# Mutational analysis of a minibinder against an ABM domain-containing protein

The target was a bacterial ABM domain-containing protein, or possibly one domain of it.

Target sequence: MDGMTYIAVHAVITPKPEHVEDVLSEMLGMVQGSRQEPGCLRYDLLRQDDAGTVRLHVQERYRDMEAVQAHRDSAHYKAYRAKAGDWFQEAPVVTVLEEIDVA

Starting minibinder: GSEDFSPEQKRERMAQIELLARRIAGLVRGMMARAGLDVESKRNQDTLEDAYEDLVRMIDRFYPDSDAAELGKLSPREQHQLALAALFQ

The predicted pose of the binder on its target:
């Protein structure tokens, strides 16, 4: 739609080695829940082996900031946040992006 | 984890975490305002309180060996990154 500015987000989550499966399981729930949100236009989960360290990448797109807030208010988001934070090796690295040419 | 912190140092550290989280929540508020949101609305105030609580937890968890003075010196880049994580993660 002309004039709309989507919000693209790339998140990198690095689980503690002993919690990779725990984080992955919760993030699969996030994928399913987020894709049901009307304002969440992309929520893709990717796994990277970074020289033996597992990093999980999430590529997200939201219609606008109202959609970002709806994501934060969702039951799946709250369930994820209640459990996952203790499992991370470091703070998630989040980048907000301008889409130049995307599919 | 804050090895060798006394009970007084732990209290001072937590007080500084709360102050830092309030400052960074101010950055989140600014991001929301620049995006056109009415930051005085109840919904957006609720979002800001949630972000503040997330920031307290993130700082405590990911800077476990930093005392109050070190937390007081957290760089603008680090604060901005935490604000992004609190709003968009």
């Amino acid at each position: 739609m002309d004039g709309m500015t989507y919000i693209a987000v790339h998140a990198v989550i690095t689980p503690k080695p002993e919690h990779v499966e725990d984080v992955l399981s919760e993030m699969l729930g996030m994928v399913q829940g987020s894709r049901q949100e009307p304002g969440c236009l992309r929520y893709d989960l990717l796994r990277q082996d970074d020289a033996g360290t597992v990093r999980l990448h999430v590529q997200e797109r939201y219609r606008d900031m109202e959609a970002v807030q709806a994501h934060r208010d969702s039951a799946h988001y709250k369930a994820y946040r209640a459990k996952a934070g203790d499992w991370f090796q470091e703070a998630p690295v989040v980048t907000v992006l301008e889409e130049i040419d995307v599919a | 984890g804050s090895e060798d912190f006394s009970p007084e140092q732990k209290r001072e550290r937590m007080a500084q975490i709360e102050l830092l989280a309030r400052r960074i929540a101010g950055l989140v508020r600014g991001m929301m305002a620049r995006a056109g949101l009415d930051v005085e609305s109840k919904r957006n105030q609720d979002t800001l309180e949630d972000a503040y609580e997330d920031l307290v937890r993130m700082i405590d968890r990911f800077y476990p060996d930093s005392d109050a003075a070190e937390l007081g010196k957290l760089s603008p880049r680090e604060q901005h990154q935490l604000a992004l994580a609190a709003l968009f993660q």

All structures and outcomes described here were predicted computationally, and none was confirmed by experiment.

## Step 1. L37V/F88W

With L37V/F88W, computed binding went down sharply. Binder Leu37 had rested against target Met65 and Glu66, and binder Phe88 against target Val9, Met65, Val68 and Val96. The variant could not be placed reliably, so the effects of shrinking one hydrophobic side chain and enlarging the other remained unresolved.

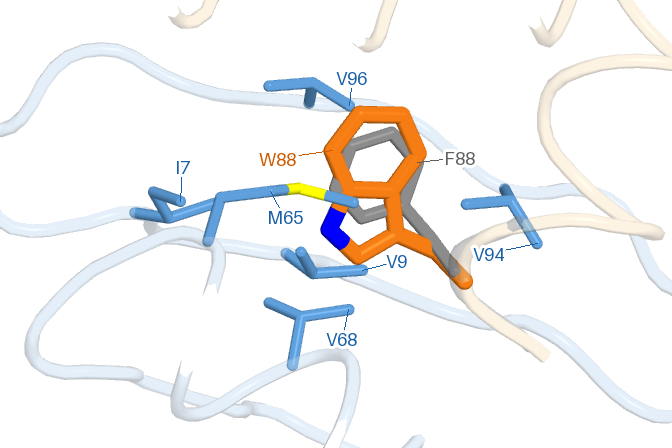
F88W near target Val9, Met65, Val68 and Val96, with the old side chain gray, the new one orange and target residues blue. The close-ups each come from a single predicted structure, whose polar contacts are dashed; the text goes by what most predictions agree on, which may be fewer bonds.

## Step 2. A51I

A51I raised computed binding and was carried forward. In the binder's second helix, Ala51 had scarcely reached target Arg72, whereas isoleucine packed against it, probably exploiting the nonpolar stem of the arginine. Binder Phe88 also exchanged its contact with target Met65 for one with Val94.

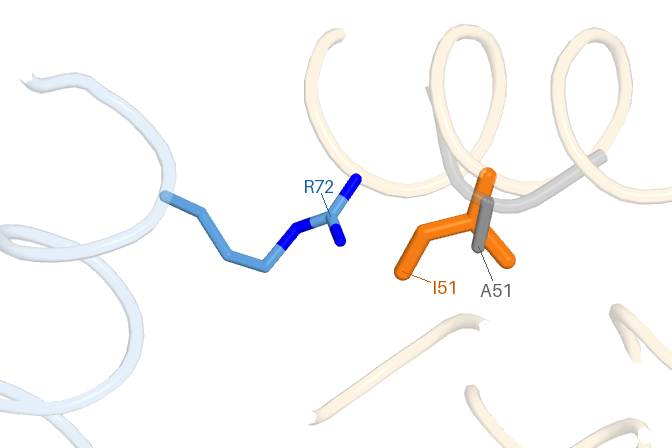
A51I beside target Arg72.

## Step 3. L27Q

Computed binding held steady after L27Q, which was not retained. Neither leucine nor glutamine made lasting contact with the target from this position in the binder's first helix.

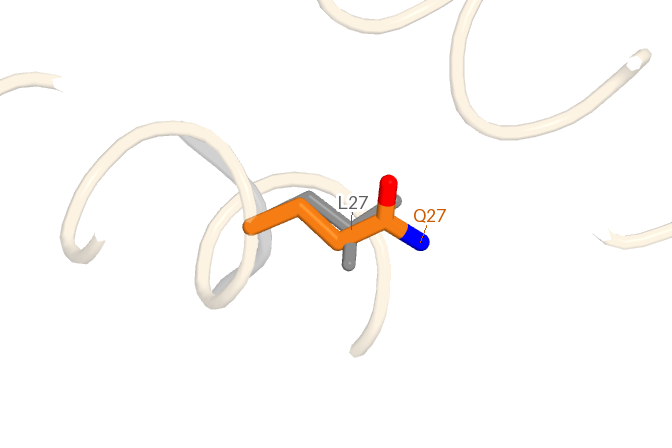
L27Q, with no target residue close enough to be drawn.

## Step 4. F88V

F88V lowered computed binding and was discarded. From the binder's terminal loop, Phe88 had spanned target Ile7, Val9, Val68, Val94 and Val96, while valine reached only Val9 and Val94. Binder Thr47 and Leu87 gained packing, but this apparently could not make up for poorer coverage of the hydrophobic patch.

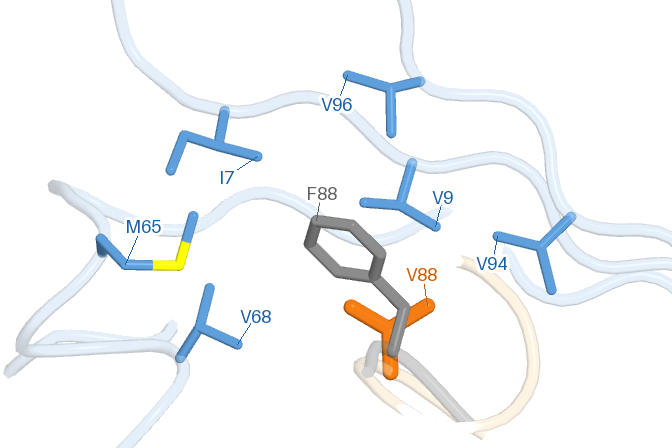
F88V among target Ile7, Val9, Val68, Val94 and Val96.

## Step 5. D50P/R61P/F62L

After D50P/R61P/F62L, computed binding fell steeply, and no dependable complex emerged. In the binder, Asp50 had only grazed target Arg72, but Arg61 had bonded to target Gly85 and Asp86, and Phe62 had covered the target loop from Phe88 to Ala91. Proline lacks a backbone hydrogen-bond donor, so the substitutions may also have disrupted the second helix.

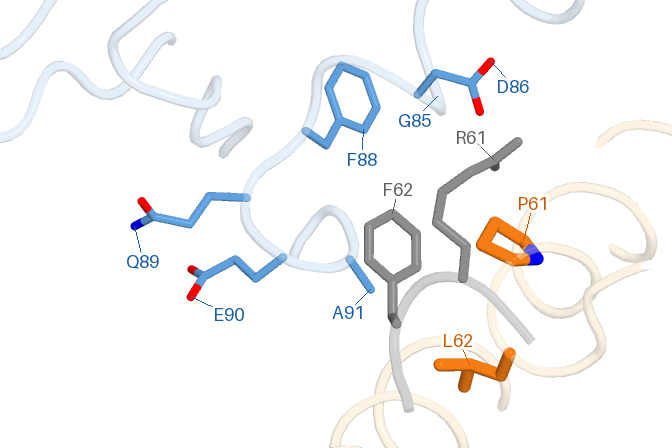
F62L and R61P overlaid on the earlier pose, near target Gly85, Asp86, Phe88 and Ala91.

## Step 6. D54E/A85V

D54E/A85V brought a large drop in computed binding. Binder Asp54 had formed salt bridges with target Arg72 and Arg81, while binder Ala85 lay at the edge of target Pro92 and Val94. Both side chains grew and may have crowded the interface, although the predicted arrangement was too uncertain to show this.

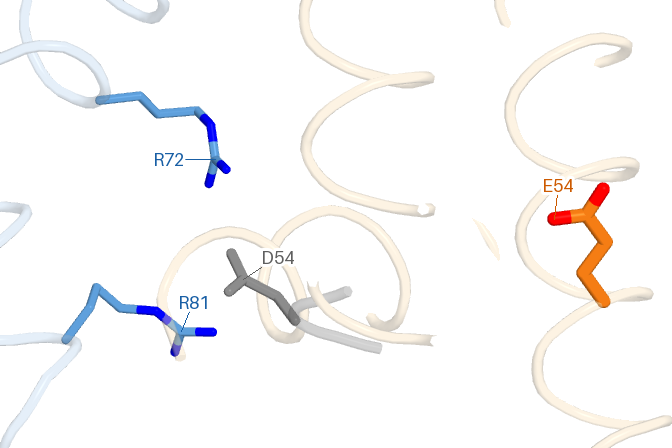
D54E overlaid on the earlier pose, beside target Arg72 and Arg81.

## Step 7. A35V/R43L/F88R

Computed binding went far down with A35V/R43L/F88R, leaving no trustworthy model of the complex. Binder Ala35 had touched target Met65, and binder Arg43 had paired with target Glu66 and Asp73. Leucine cannot form such salt bridges, and arginine at position 88 would bring charge to a hydrophobic patch. Any of these mutations could have contributed.

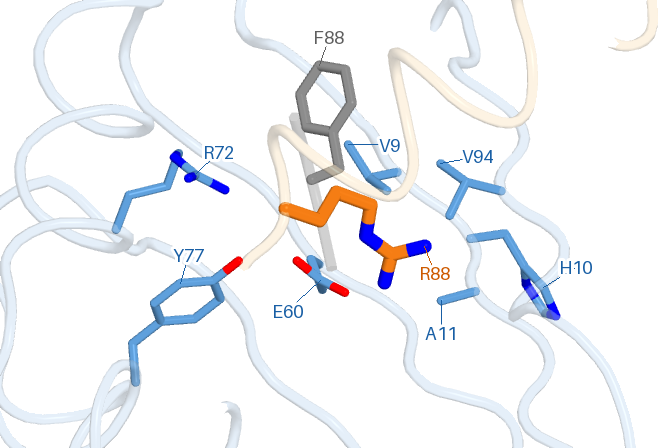
F88R overlaid on the earlier pose, near target Val9, Glu60, Tyr77 and Val94.

## Step 8. D50Y/I51W/R61L

D50Y/I51W/R61L reduced computed binding severely. Binder Tyr50 remained marginal, like the aspartate before it, and Trp51 still packed on target Arg72. Binder Leu61 touched target Gly85 but lost arginine's hydrogen bond to that backbone and its salt bridge with Asp86. This was a plausible cause, though the added aromatic bulk may also have mattered.

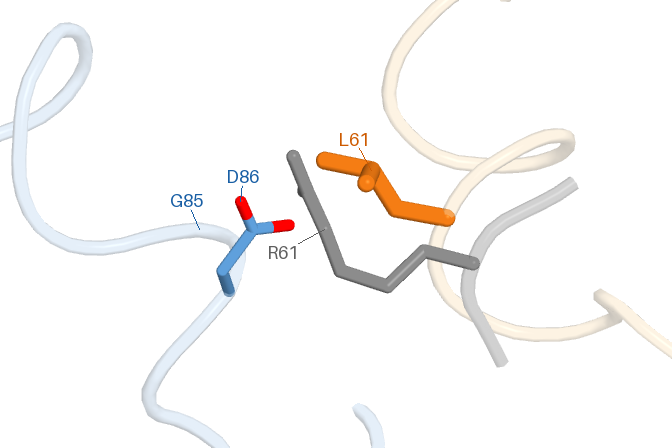
R61L beside target Gly85 and Asp86.

## Step 9. L37T/N44Y/Q81I

A large decline in computed binding followed L37T/N44Y/Q81I. Binder Leu37 had packed on target Met65, Glu66 and Gln69, while binder Asn44 and Gln81 had hydrogen-bonded to target Gln69 and the Val94 backbone, respectively. The variant's position was too uncertain to establish which interactions survived.

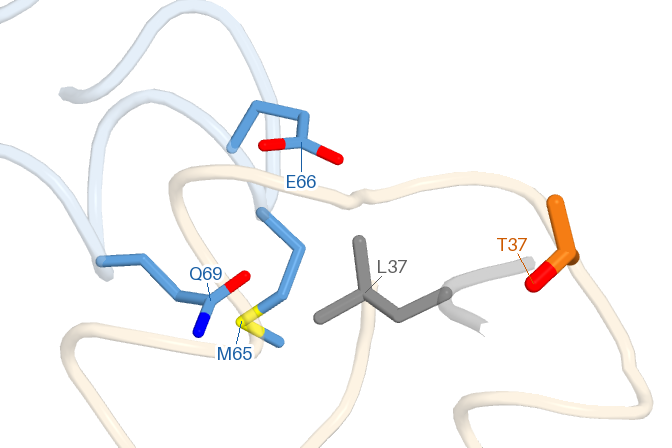
L37T overlaid on the earlier pose, near target Met65, Glu66 and Gln69.

## Step 10. D54W

D54W left computed binding essentially unchanged and was not adopted. Binder position 54 gave up its salt bridges with target Arg72 and Arg81, and the tryptophan packed against Arg81 and Pro92. Ring packing may have offset the lost charge pairing. This tolerance also argued against size at position 54 alone explaining step 6.

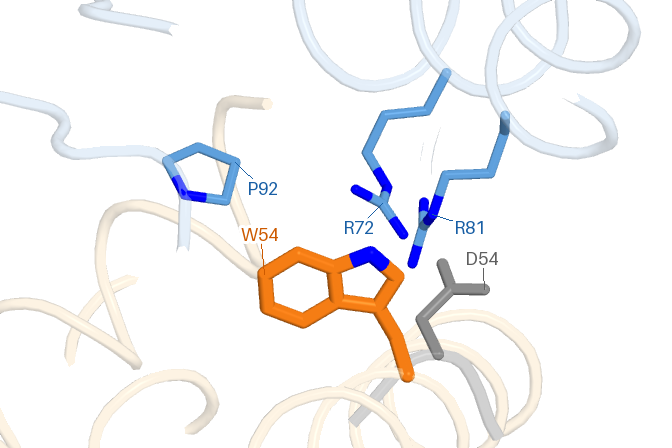
D54W near target Arg72, Arg81 and Pro92.

## Step 11. F62R

F62R alone sent computed binding sharply down. Binder Phe62 had lain against target Phe88, Gln89, Glu90 and Ala91, whereas arginine merely brushed Ala91 and Pro92. Neighboring binder Arg61 also lost its packing on target Asp86. The target loop therefore appeared to favor a broad nonpolar ring over a flexible, charged chain.

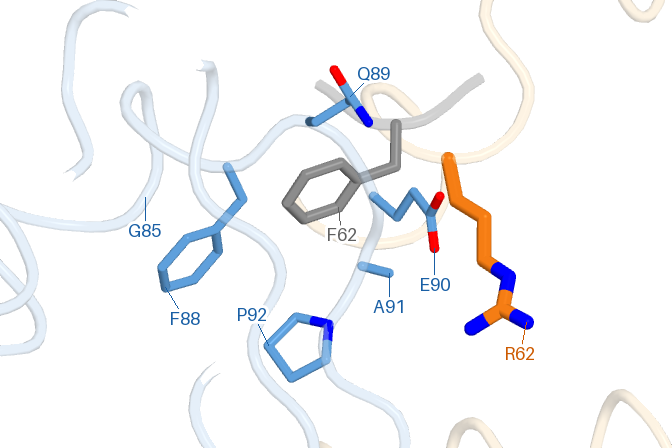
F62R beside the target loop from Phe88 to Pro92.

## Step 12. R43E/A86E

Computed binding went down with R43E/A86E, and the pair was dropped. Reversing the charge at binder position 43 removed salt bridges with target Glu66 and Asp73 and placed a like charge near Asp73, probably a penalty. Binder Glu86 kept its backbone hydrogen bond to target Arg72 and added salt bridges with Arg72 and Arg81, but binder Asp54 lost its own bridge to Arg72.

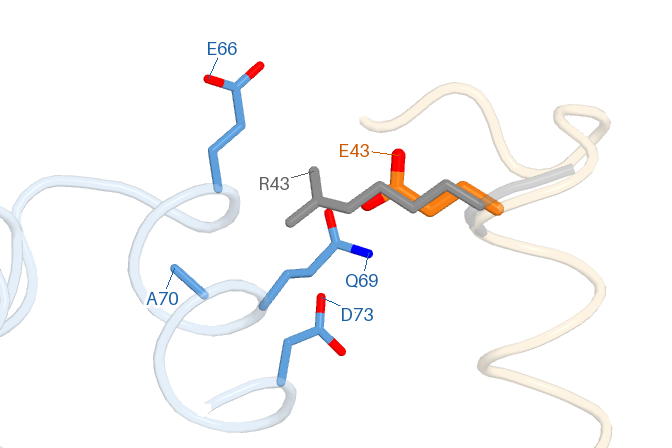
R43E near target Glu66, Gln69 and Asp73.

## Step 13. L37I/R61N/Q89G

L37I/R61N/Q89G decreased computed binding. Of leucine's target contacts, binder Ile37 retained only Met65, and binder Asn61 offered a hydrogen bond to target Asp86 in place of a salt bridge. Binder Gly89 lost glutamine's packing on target Ala11, Pro92 and Val94, along with the backbone hydrogen bond to Tyr77. The cost may have been shared among these sites.

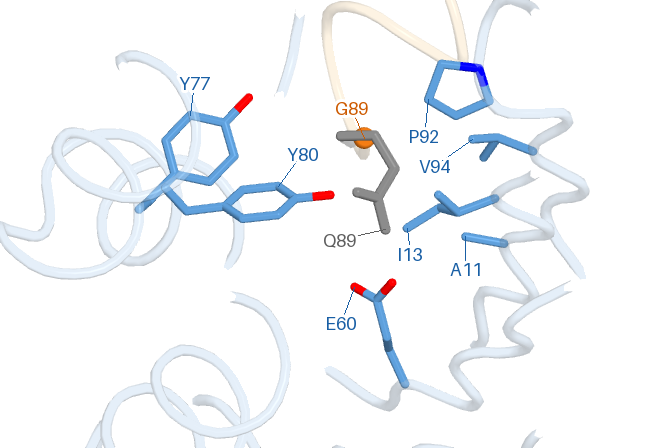
Q89G near target Ala11, Tyr77, Pro92 and Val94.

## Step 14. K10R/M32F/N44T

With K10R/M32F/N44T, computed binding went up, making this the best design so far. Binder position 10 stayed off the interface, and Thr44 preserved asparagine's hydrogen bond to target Gln69. Binder Met32 had only skimmed Gln69, whereas Phe32 packed on target Met65, a suitable partner for an aromatic ring. Binder Thr47, Leu87 and Phe88 gained contacts with target Asp73, Val68 and Tyr62, respectively. No individual mutation could be credited.

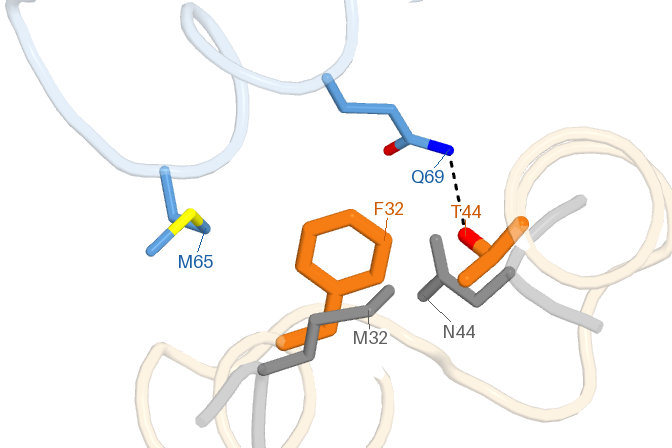
N44T and M32F near target Met65 and Gln69.

## Step 15. F32W/L84F

F32W/L84F made little difference to computed binding and was set aside. Binder Trp32 kept the contact with target Met65 and extended to Gln69, while Phe84, like leucine, covered target Val94 and Val96. The larger rings seemed to fit without net benefit.

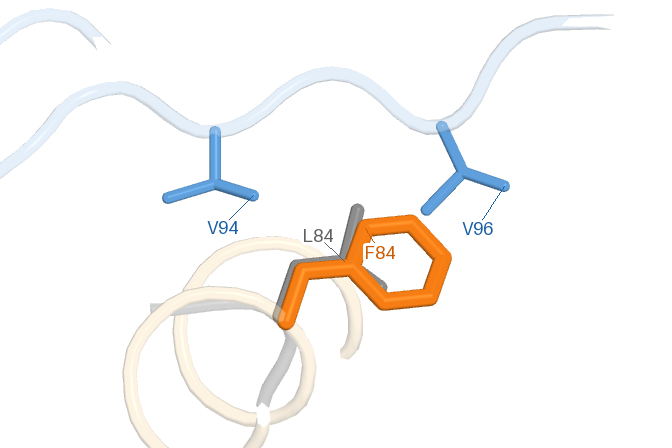
L84F beside target Val94 and Val96.

## Step 16. L37M/A85L/A86E

Computed binding declined after L37M/A85L/A86E. Binder Met37 kept leucine's partners, Leu85 reached further than alanine to pack on target Pro92 and Val94, and Glu86 again paired with target Arg72 and Arg81. However, binder Leu84 lost target Val94, and binder Phe88 lost target Tyr62. The larger side chains in the fourth helix may have displaced existing packing.

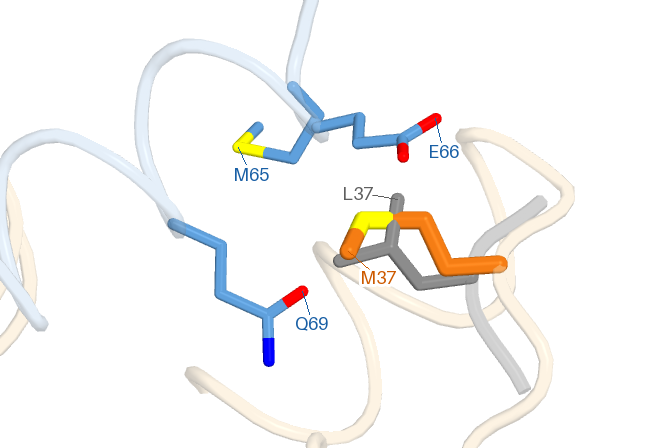
L37M near target Met65, Glu66 and Gln69.

## Step 17. F32L/L37M/F88L

F32L/L37M/F88L also took computed binding down. Binder Leu32 still touched target Met65, but Met37 lost target Glu66, and Leu88 no longer reached target Tyr62 or Val96. The contacts that binder Thr47 and Leu87 had gained in step 14 disappeared. The reduced coverage at position 88 echoed step 4, although it was not isolated here.

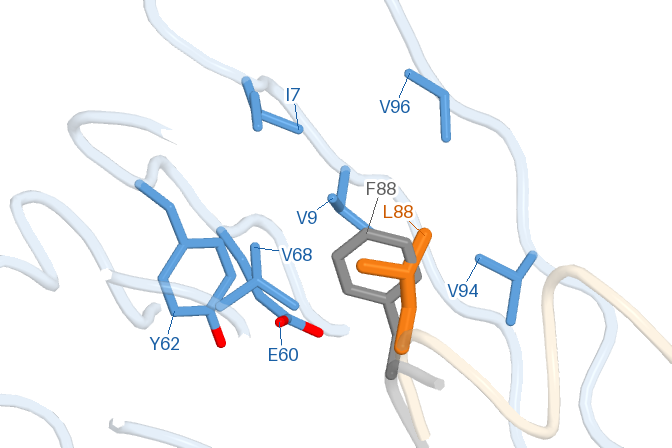
F88L near target Val9, Tyr62, Val68, Val94 and Val96.

## Step 18. I59L/P76E

I59L/P76E increased computed binding and was kept. Neither binder position, in the second and fourth helices respectively, made stable contact with the target before or after mutation, so the contacts did not explain the gain. An indirect effect on the binder's fold was possible.

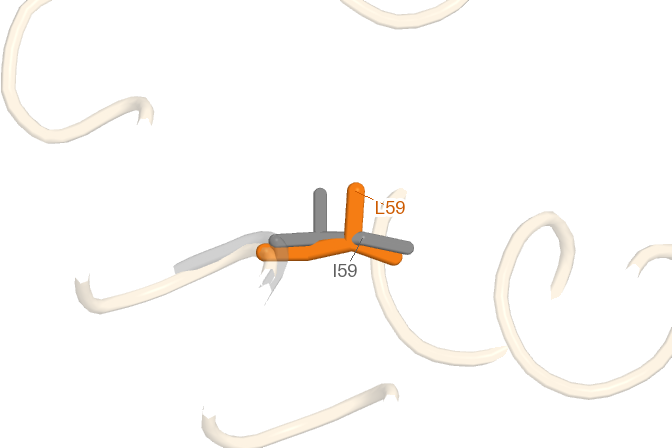
I59L, with no target residue close enough to be drawn.

## The final design and the target's preferences

The best design overall carried K10R/M32F/N44T/A51I/I59L/P76E. Its computed binding was far above that of the starting design, and its interface was predicted with confidence.

Final sequence: GSEDFSPEQRRERMAQIELLARRIAGLVRGMFARAGLDVESKRTQDTLEDIYEDLVRMLDRFYPDSDAAELGKLSEREQHQLALAALFQ

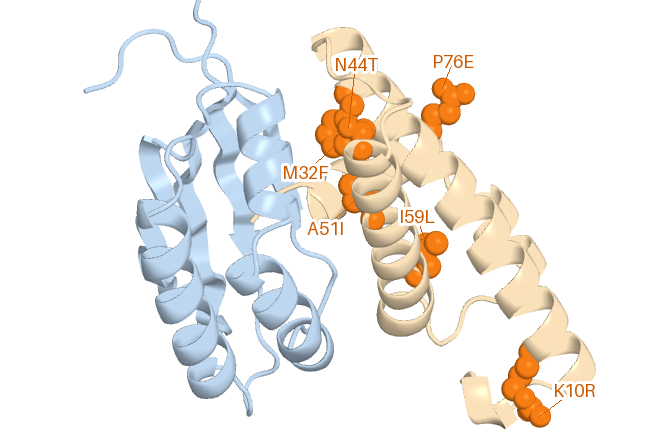
The final complex, with the target pale blue, the binder pale orange and side chains that differ from the start as orange spheres.

The predictions favored phenylalanine at binder position 88, covering the hydrophobic patch around target Val9, Val68 and Val94, and at position 62, against the target loop from Phe88 to Ala91. Isoleucine at position 51 improved on alanine beside target Arg72. These preferences were the best supported, since each came from a single mutation.

Combined mutations suggested keeping binder Arg43 opposite target Asp73, Arg61 opposite target Asp86, Leu37 on target Met65 and Gln89 near target Pro92. The favored design also set binder Phe32 against target Met65, and the small polar Thr44 and Thr47 against target Gln69. Positions 54 and 84 tolerated aromatic rings.

The predictions argued against shrinking binder Phe88 or replacing Phe62 with a charged residue. More tentatively, they disfavored prolines in the second helix, an acidic residue at position 43, and larger side chains at positions 85 and 86, even when these added packing or salt bridges.